# Mutating a minibinder against a RelE/ParE family toxin

The target is a RelE/ParE family toxin from a type II toxin-antitoxin system in Endozoicomonas, possibly just one domain of the protein. The site is a largely helical surface where hydrophobic side chains lie among polar and charged ones.

Target sequence: MGSVMSANYTVRQKAQEDVASIWLYTAGQWGEEQADRYLKKIRDKFEWLADNPRAGQRRKDIDPDIYGTPVGIHLILYDVIDEQPDIIAVIHQSSDVKNWLKAR

Starting minibinder, 67 residues: MKTKEEELIELIAQAYVHLADIMGFSEKDTDKVLKKVVKQKAKEMGYDGDKDEVFKKAKELYKEWQQ

Predicted structure:
């Protein structure tokens, strides 16, 4: 592939770790090809958020400045810094409420 | 027949492709993340060998694939 255009979003280390863990889990369960497709779906959602930074659901139950938007079976948690999404975490959607309530 | 070490090296090298090439994470960030992740995966697999050496070999394999 030729040069890659820079994305207008940032990804915090925690979210990078989440993405790596998601790939490893998905690859172990359903094979590498399926995991590749899922990671591309996550990347595409990050890029979509860069064009639509305030389109996610406000998650005031977590923090007044945090948004959430779904991707597959996960929830992207992010805030908006200088009109760009700053990806904080990518957590499993079905357990997100329990996990965040306990961490409060 | 692959050893646990060989399996882990290949898995981390493939993860490297996805974090660096697909997600676009920098080399510095990818290295930092996968050095941590290799330790977690080794524990899950019961691999007791040198995880730093595994990461080094995985990155070498990734670079070889780029050629």

The binder's first helix lies against target W23 and reaches a patch around target L39, while its second helix runs past target Q13, Q16 and E17. Structures and mutation effects alike come from a computational model of the interface, not from measurements. Each step mutates the parent, meaning the best design so far.

## Step 1: K36E

Binder K36, in the second helix, forms a salt bridge with target E17. With glutamate there, predicted binding is much weaker, and the parent stays. The new side chain only grazes target Q13 and E17, and binder F25 loses target V11. Replacing an attractive charge pair with a repulsive one is the likely cause.

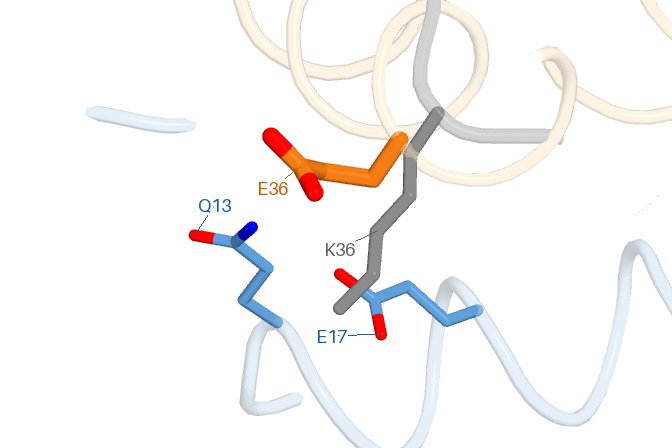
K36E beside target Q13 and E17, with the old side chain gray, the new one orange and target residues blue. These views use one predicted model apiece and draw its polar contacts as dashes; the discussion ignores those that don't recur across predictions.

## Step 2: K32H and K36Q

Binder K32, also in the second helix, hydrogen bonds to target Q13, while K36 pairs with target E17. Together the mutations are predicted to weaken binding and are dropped. Histidine still rests on target Q13 but makes no hydrogen bond, and glutamine finds no lasting partner. Either lost polar interaction could be responsible.

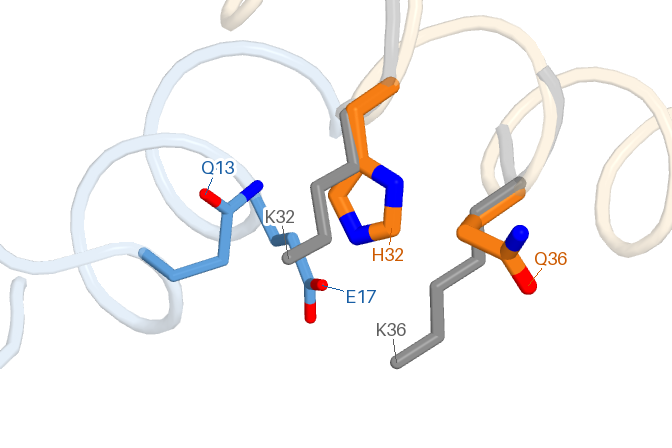
K32H and K36Q with target Q13 and E17.

## Step 3: Q40T

Binder Q40, farther along the second helix, just brushes target S21. Predicted binding is essentially unchanged, so the parent stays. Threonine makes no persistent contact, suggesting that the original touch contributes little.

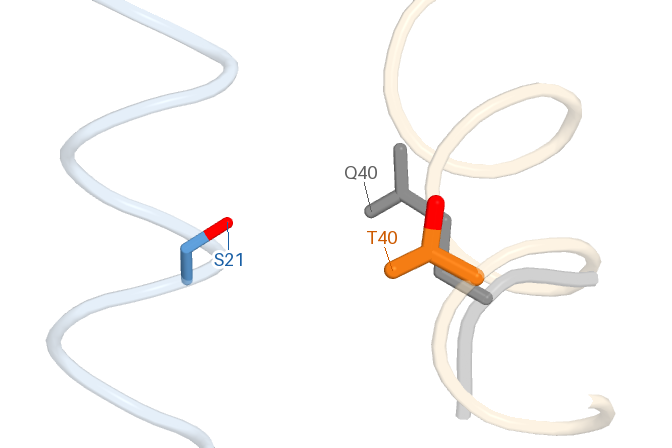
Q40T near target S21.

## Step 4: M23I

Binder M23, at the end of the first helix, nestles against target V19, L39, R43 and F46. Isoleucine makes predicted binding much weaker and is not kept. The model cannot place this variant reliably, so there are no new contacts to interpret. Perhaps this particular parent has trouble accommodating a shorter, branched side chain in place of flexible methionine.

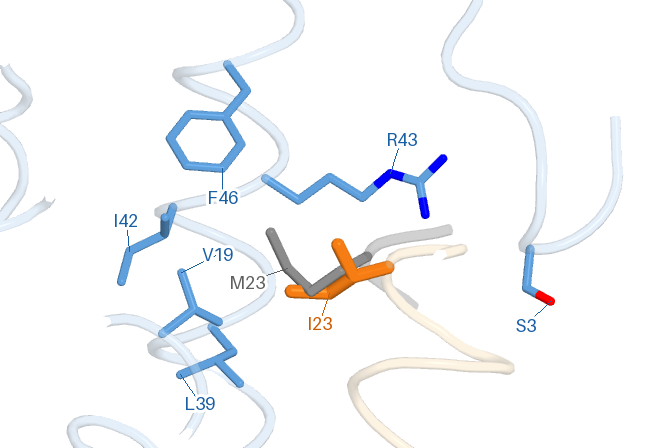
M23I with target V19, L39, R43 and F46 among the surrounding residues.

## Step 5: V37A

Binder V37, in the second helix, lightly touches target A20 and L24. Predicted binding is stronger with alanine, and this variant becomes the parent. A37 only skims target L24, but binder I12 now packs against that leucine. Trimming the side chain may let neighboring hydrophobic surfaces settle together.

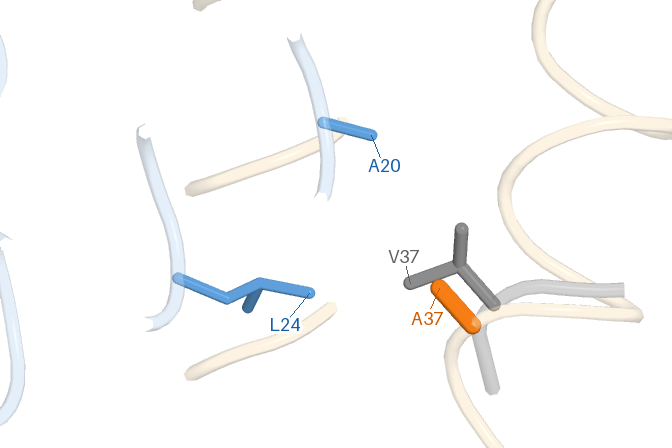
V37A beside target A20 and L24.

## Step 6: K36E

In the parent carrying V37A, binder K36 still forms its salt bridge with target E17. The charge reversal is predicted to weaken binding and is discarded. Glutamate has no stable contact, and binder I12 loses target L24. Repulsion from target E17 is again a plausible reason.

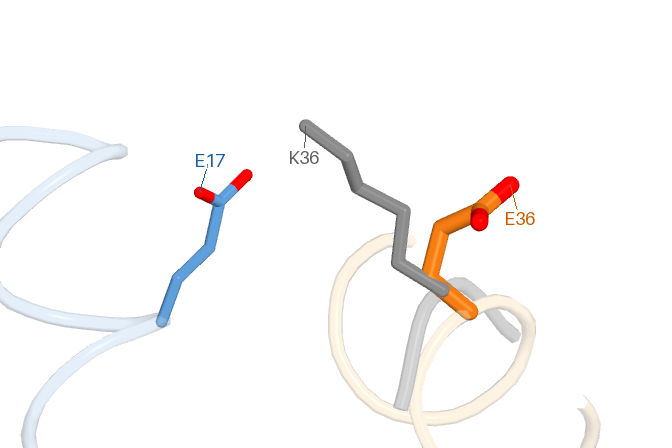
K36E near target E17.

## Step 7: A15G

Binder A15, in the first helix, rests against target W23. Removing its methyl group leaves predicted binding about level, and alanine stays. Glycine hardly reaches the tryptophan. Binder L11 gains target A27 and binder I22 gains target D36 and L39, while binder F25, D29 and K32 lose packing contacts. These shifts may cancel out.

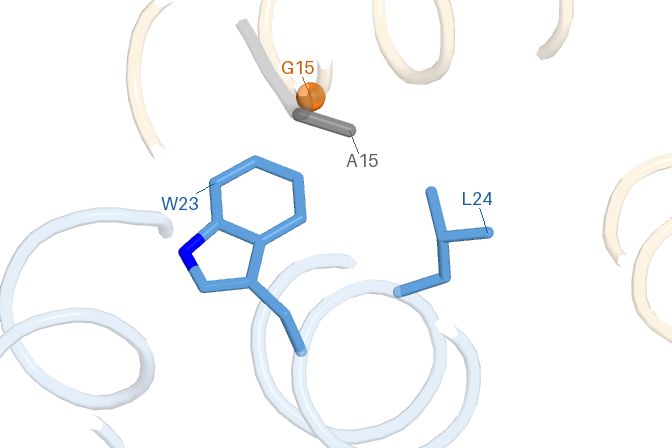
A15G beside target W23 and L24.

## Step 8: I22R and K36P

Binder I22, in the first helix, leans on target K40, and binder K36 pairs with target E17. Predicted binding is weaker for the double mutant, so neither change is kept. Arginine forms a salt bridge with target D36 and a backbone hydrogen bond with target R43, but proline holds no contact and binder I12 loses target L24. The missing E17 interaction and proline's tendency to disrupt helices may outweigh the gains, though arginine's own effect is unknown.

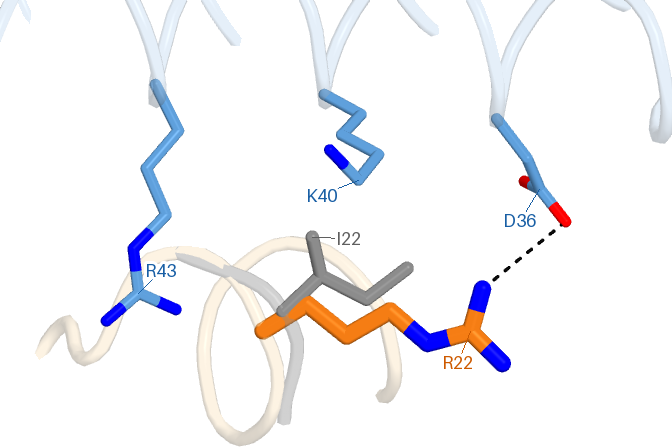
I22R with target D36, K40 and R43.

## Step 9: A15F and F25H

Binder A15 sits against target W23, and F25, in the loop between the binder's first and second helices, contacts target V11 and Q16. The pair is predicted to weaken binding sharply, and the parent stays. No dependable bound arrangement emerges. Phenylalanine might crowd the tryptophan, or the more polar histidine might suit the loop's contacts poorly.

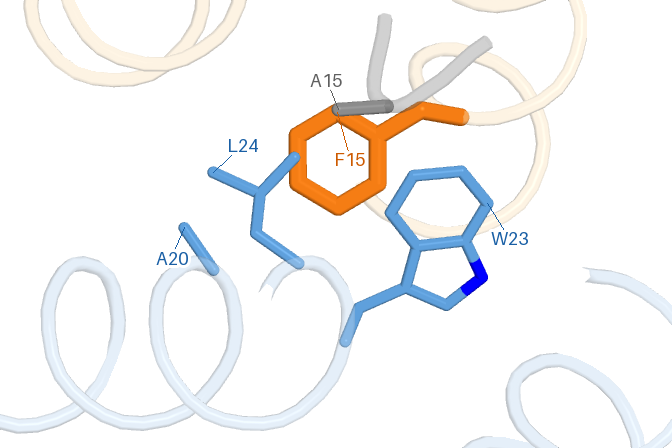
A15F with target A20, W23 and L24.

## Step 10: M23I and D29G

Binder M23 covers target V19, L39, R43 and F46, while D29, early in the second helix, touches target Q16. Predicted binding is far weaker, and both mutations are dropped. The binder's placement is too uncertain to read. M23I alone has a similar effect in step 4, so it may suffice here, although glycine could also loosen the helix.

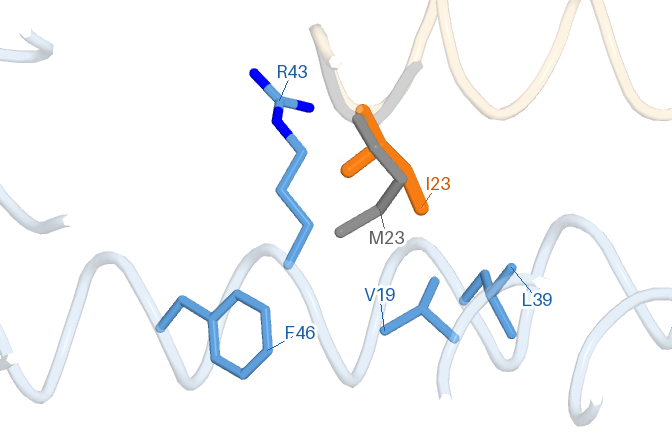
M23I with target V19, L39, R43 and F46.

## Step 11: D29F and K32L

Binder D29 and K32 lie against target Q16 and Q13, respectively. Making both hydrophobic is predicted to weaken binding, so the parent stands. Phenylalanine keeps contact with target Q16, but leucine lets go of target Q13. Binder F25 loses target V11, although binder I22 gains target D36 and L39. This polar edge may be a poor match for greasy side chains, but the mutations' effects cannot be separated.

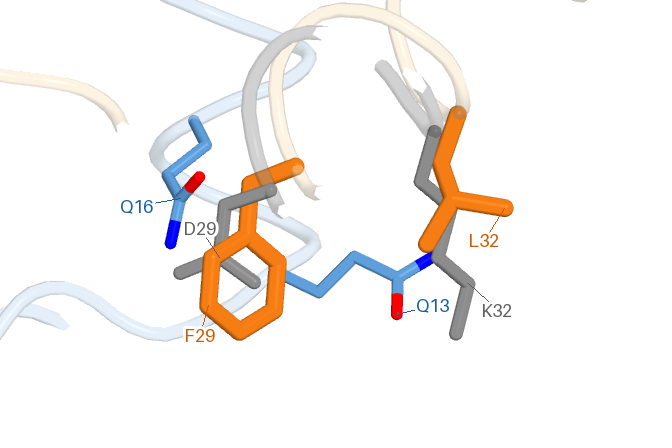
D29F and K32L beside target Q13 and Q16.

## Step 12: L34V

Binder L34, in the second helix, makes only glancing contact with target A20. With valine, predicted binding is weaker, and leucine is retained. The shorter side chain has no regular target contact, but so small a loss hardly explains the result. Valine's lower helix propensity could contribute.

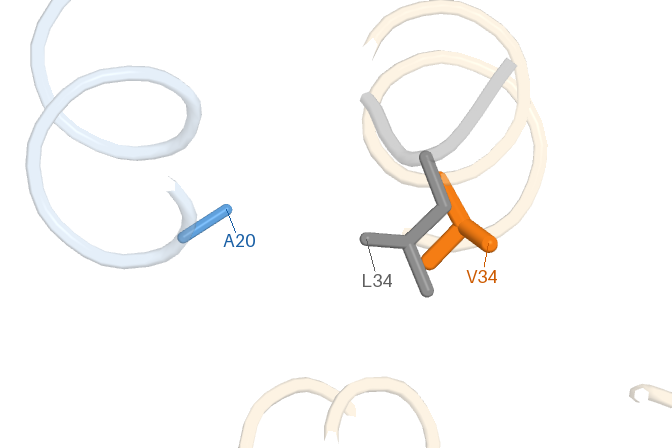
L34V near target A20.

## Step 13: D29S

Binder D29 rests on target Q16. Serine makes no appreciable difference to predicted binding and is not adopted. It only brushes that glutamine, which suggests that neither aspartate's charge nor its fuller contact is essential.

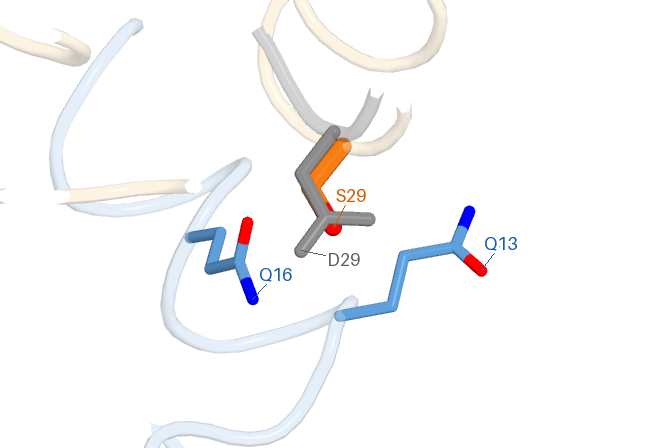
D29S with target Q13 and Q16.

## Step 14: V33A

Binder V33, in the second helix, packs against target Q16 and E17. This mutation is predicted to strengthen binding and joins V37A in the parent. Alanine keeps the same partners. In the first helix, binder L11 gains target A27, binder L19 gains target V19, and binder H18 adds a hydrogen bond to target E32; in the loop, F25 loses target V11. A smaller side chain may allow the first helix to seat better.

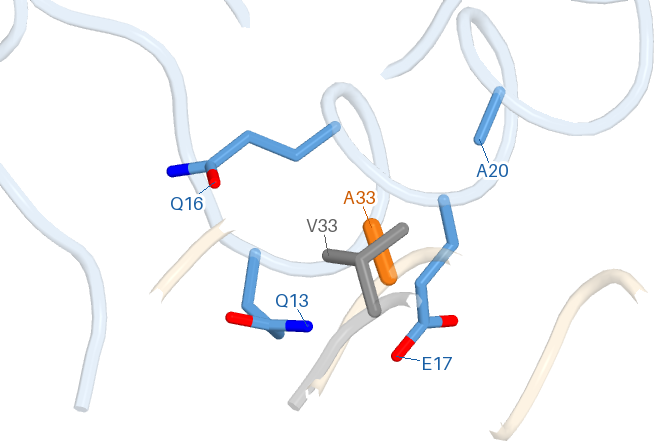
V33A among target Q13, Q16, E17 and A20.

## Step 15: H18K and T30A

Binder H18, in the first helix, lies against target W23 and hydrogen bonds to target E32 and D36. Binder T30, in the second, has no consistent target contact. Predicted binding is stronger, and both mutations enter the parent.

Lysine stays against target W23 and forms a salt bridge with target D36, while A30 remains unengaged. Binder K41 gains a hydrogen bond to the backbone of target L24. The hydrogen bonds to target E32 disappear, including that from binder Q14, as do the recent gains at binder L11 and L19. Lysine plausibly suits this spot by offering a hydrocarbon stem to the ring and a positive tip to the acid, but alanine may also help by stabilizing the helix.

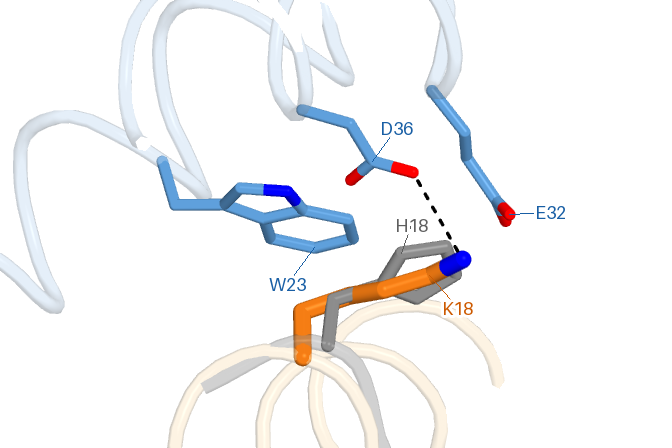
H18K with target W23, E32 and D36.

## Step 16: K36T

In this parent, binder K36 touches target E17 without a salt bridge. Predicted binding is about the same with threonine, so lysine stays. Threonine both packs against the glutamate and hydrogen bonds to it, suggesting that a neutral partner can serve here if it maintains contact.

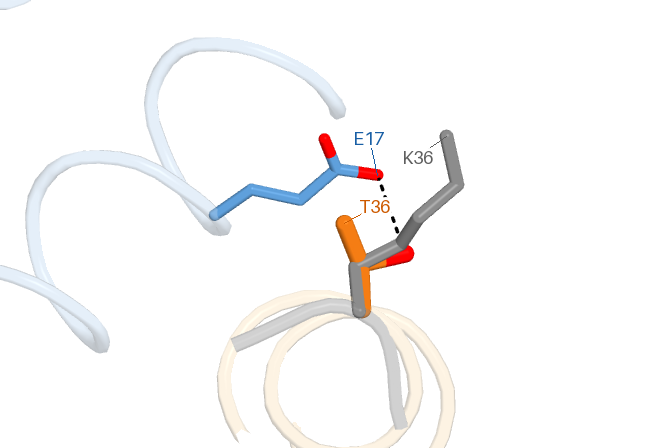
K36T beside target E17.

## Step 17: M23I

Binder M23 still sits against target V19, L39, R43 and F46. This time isoleucine leaves predicted binding roughly unchanged, and the parent keeps methionine. I23 holds on to target L39 and R43 but not V19 or F46. The mutations adopted since steps 4 and 10 may anchor the binder well enough to tolerate the smaller footprint.

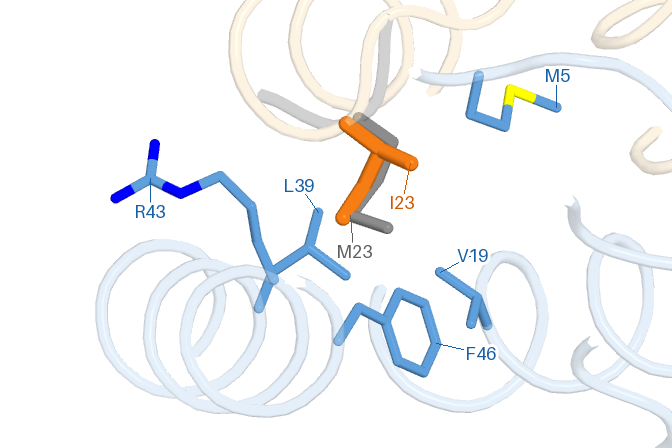
M23I with target M5, V19, L39, R43 and F46.

## Step 18: A15G and F25M

Binder A15 now contacts target W23 and L24, and binder F25 contacts target V4 and Q16. Predicted binding holds about steady, and neither mutation is carried forward. Glycine only grazes target W23, and methionine keeps just target Q16. Binder L11 gains target A27 and G28, while target L24 trades its contacts with binder I12 and K41 for binder L34. As in step 7, gains may offset losses.

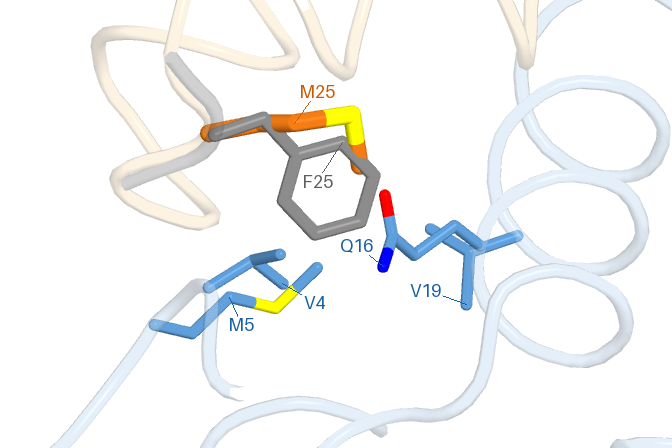
F25M with target V4, M5, Q16 and V19.

## The best design

The best design carries H18K, T30A, V33A and V37A. Its predicted binding is much stronger than that of the starting design, and its interface is modelled with confidence.

Final sequence: MKTKEEELIELIAQAYVKLADIMGFSEKDADKALKKAVKQKAKEMGYDGDKDEVFKKAKELYKEWQQ

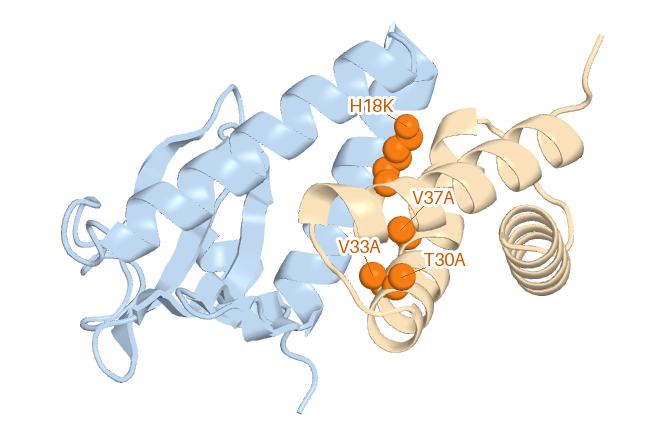
The whole final complex, with the target pale blue, the binder pale orange and the side chains that differ from the start as orange spheres.

## What this target wants from a binder

The predictions favor a largely hydrophobic face on the first helix: binder I12 and A15 at target L24 and W23, binder L19 at target A20, and binder I22 and M23 around target L39. Methionine is the safer choice at binder position 23, since isoleucine is tolerated only in the most improved parent. Lysine at binder position 18 spans target W23 and D36, though its predicted benefit is seen only together with T30A.

On the second helix, the predictions favor alanine over valine at binder positions 33 and 37, the clearest individual gains, and leucine over valine at 34. Binder position 36 does best with a side chain that engages target E17, either lysine or, in the best design, threonine. Binder position 29 tolerates serine, and position 40 tolerates threonine.

The predictions argue against glutamate facing target E17. They also disfavor the combinations that replace binder K32, put proline at binder position 36, or pair a bulky residue at binder position 15 with histidine at 25, although those paired mutations leave the individual causes unresolved.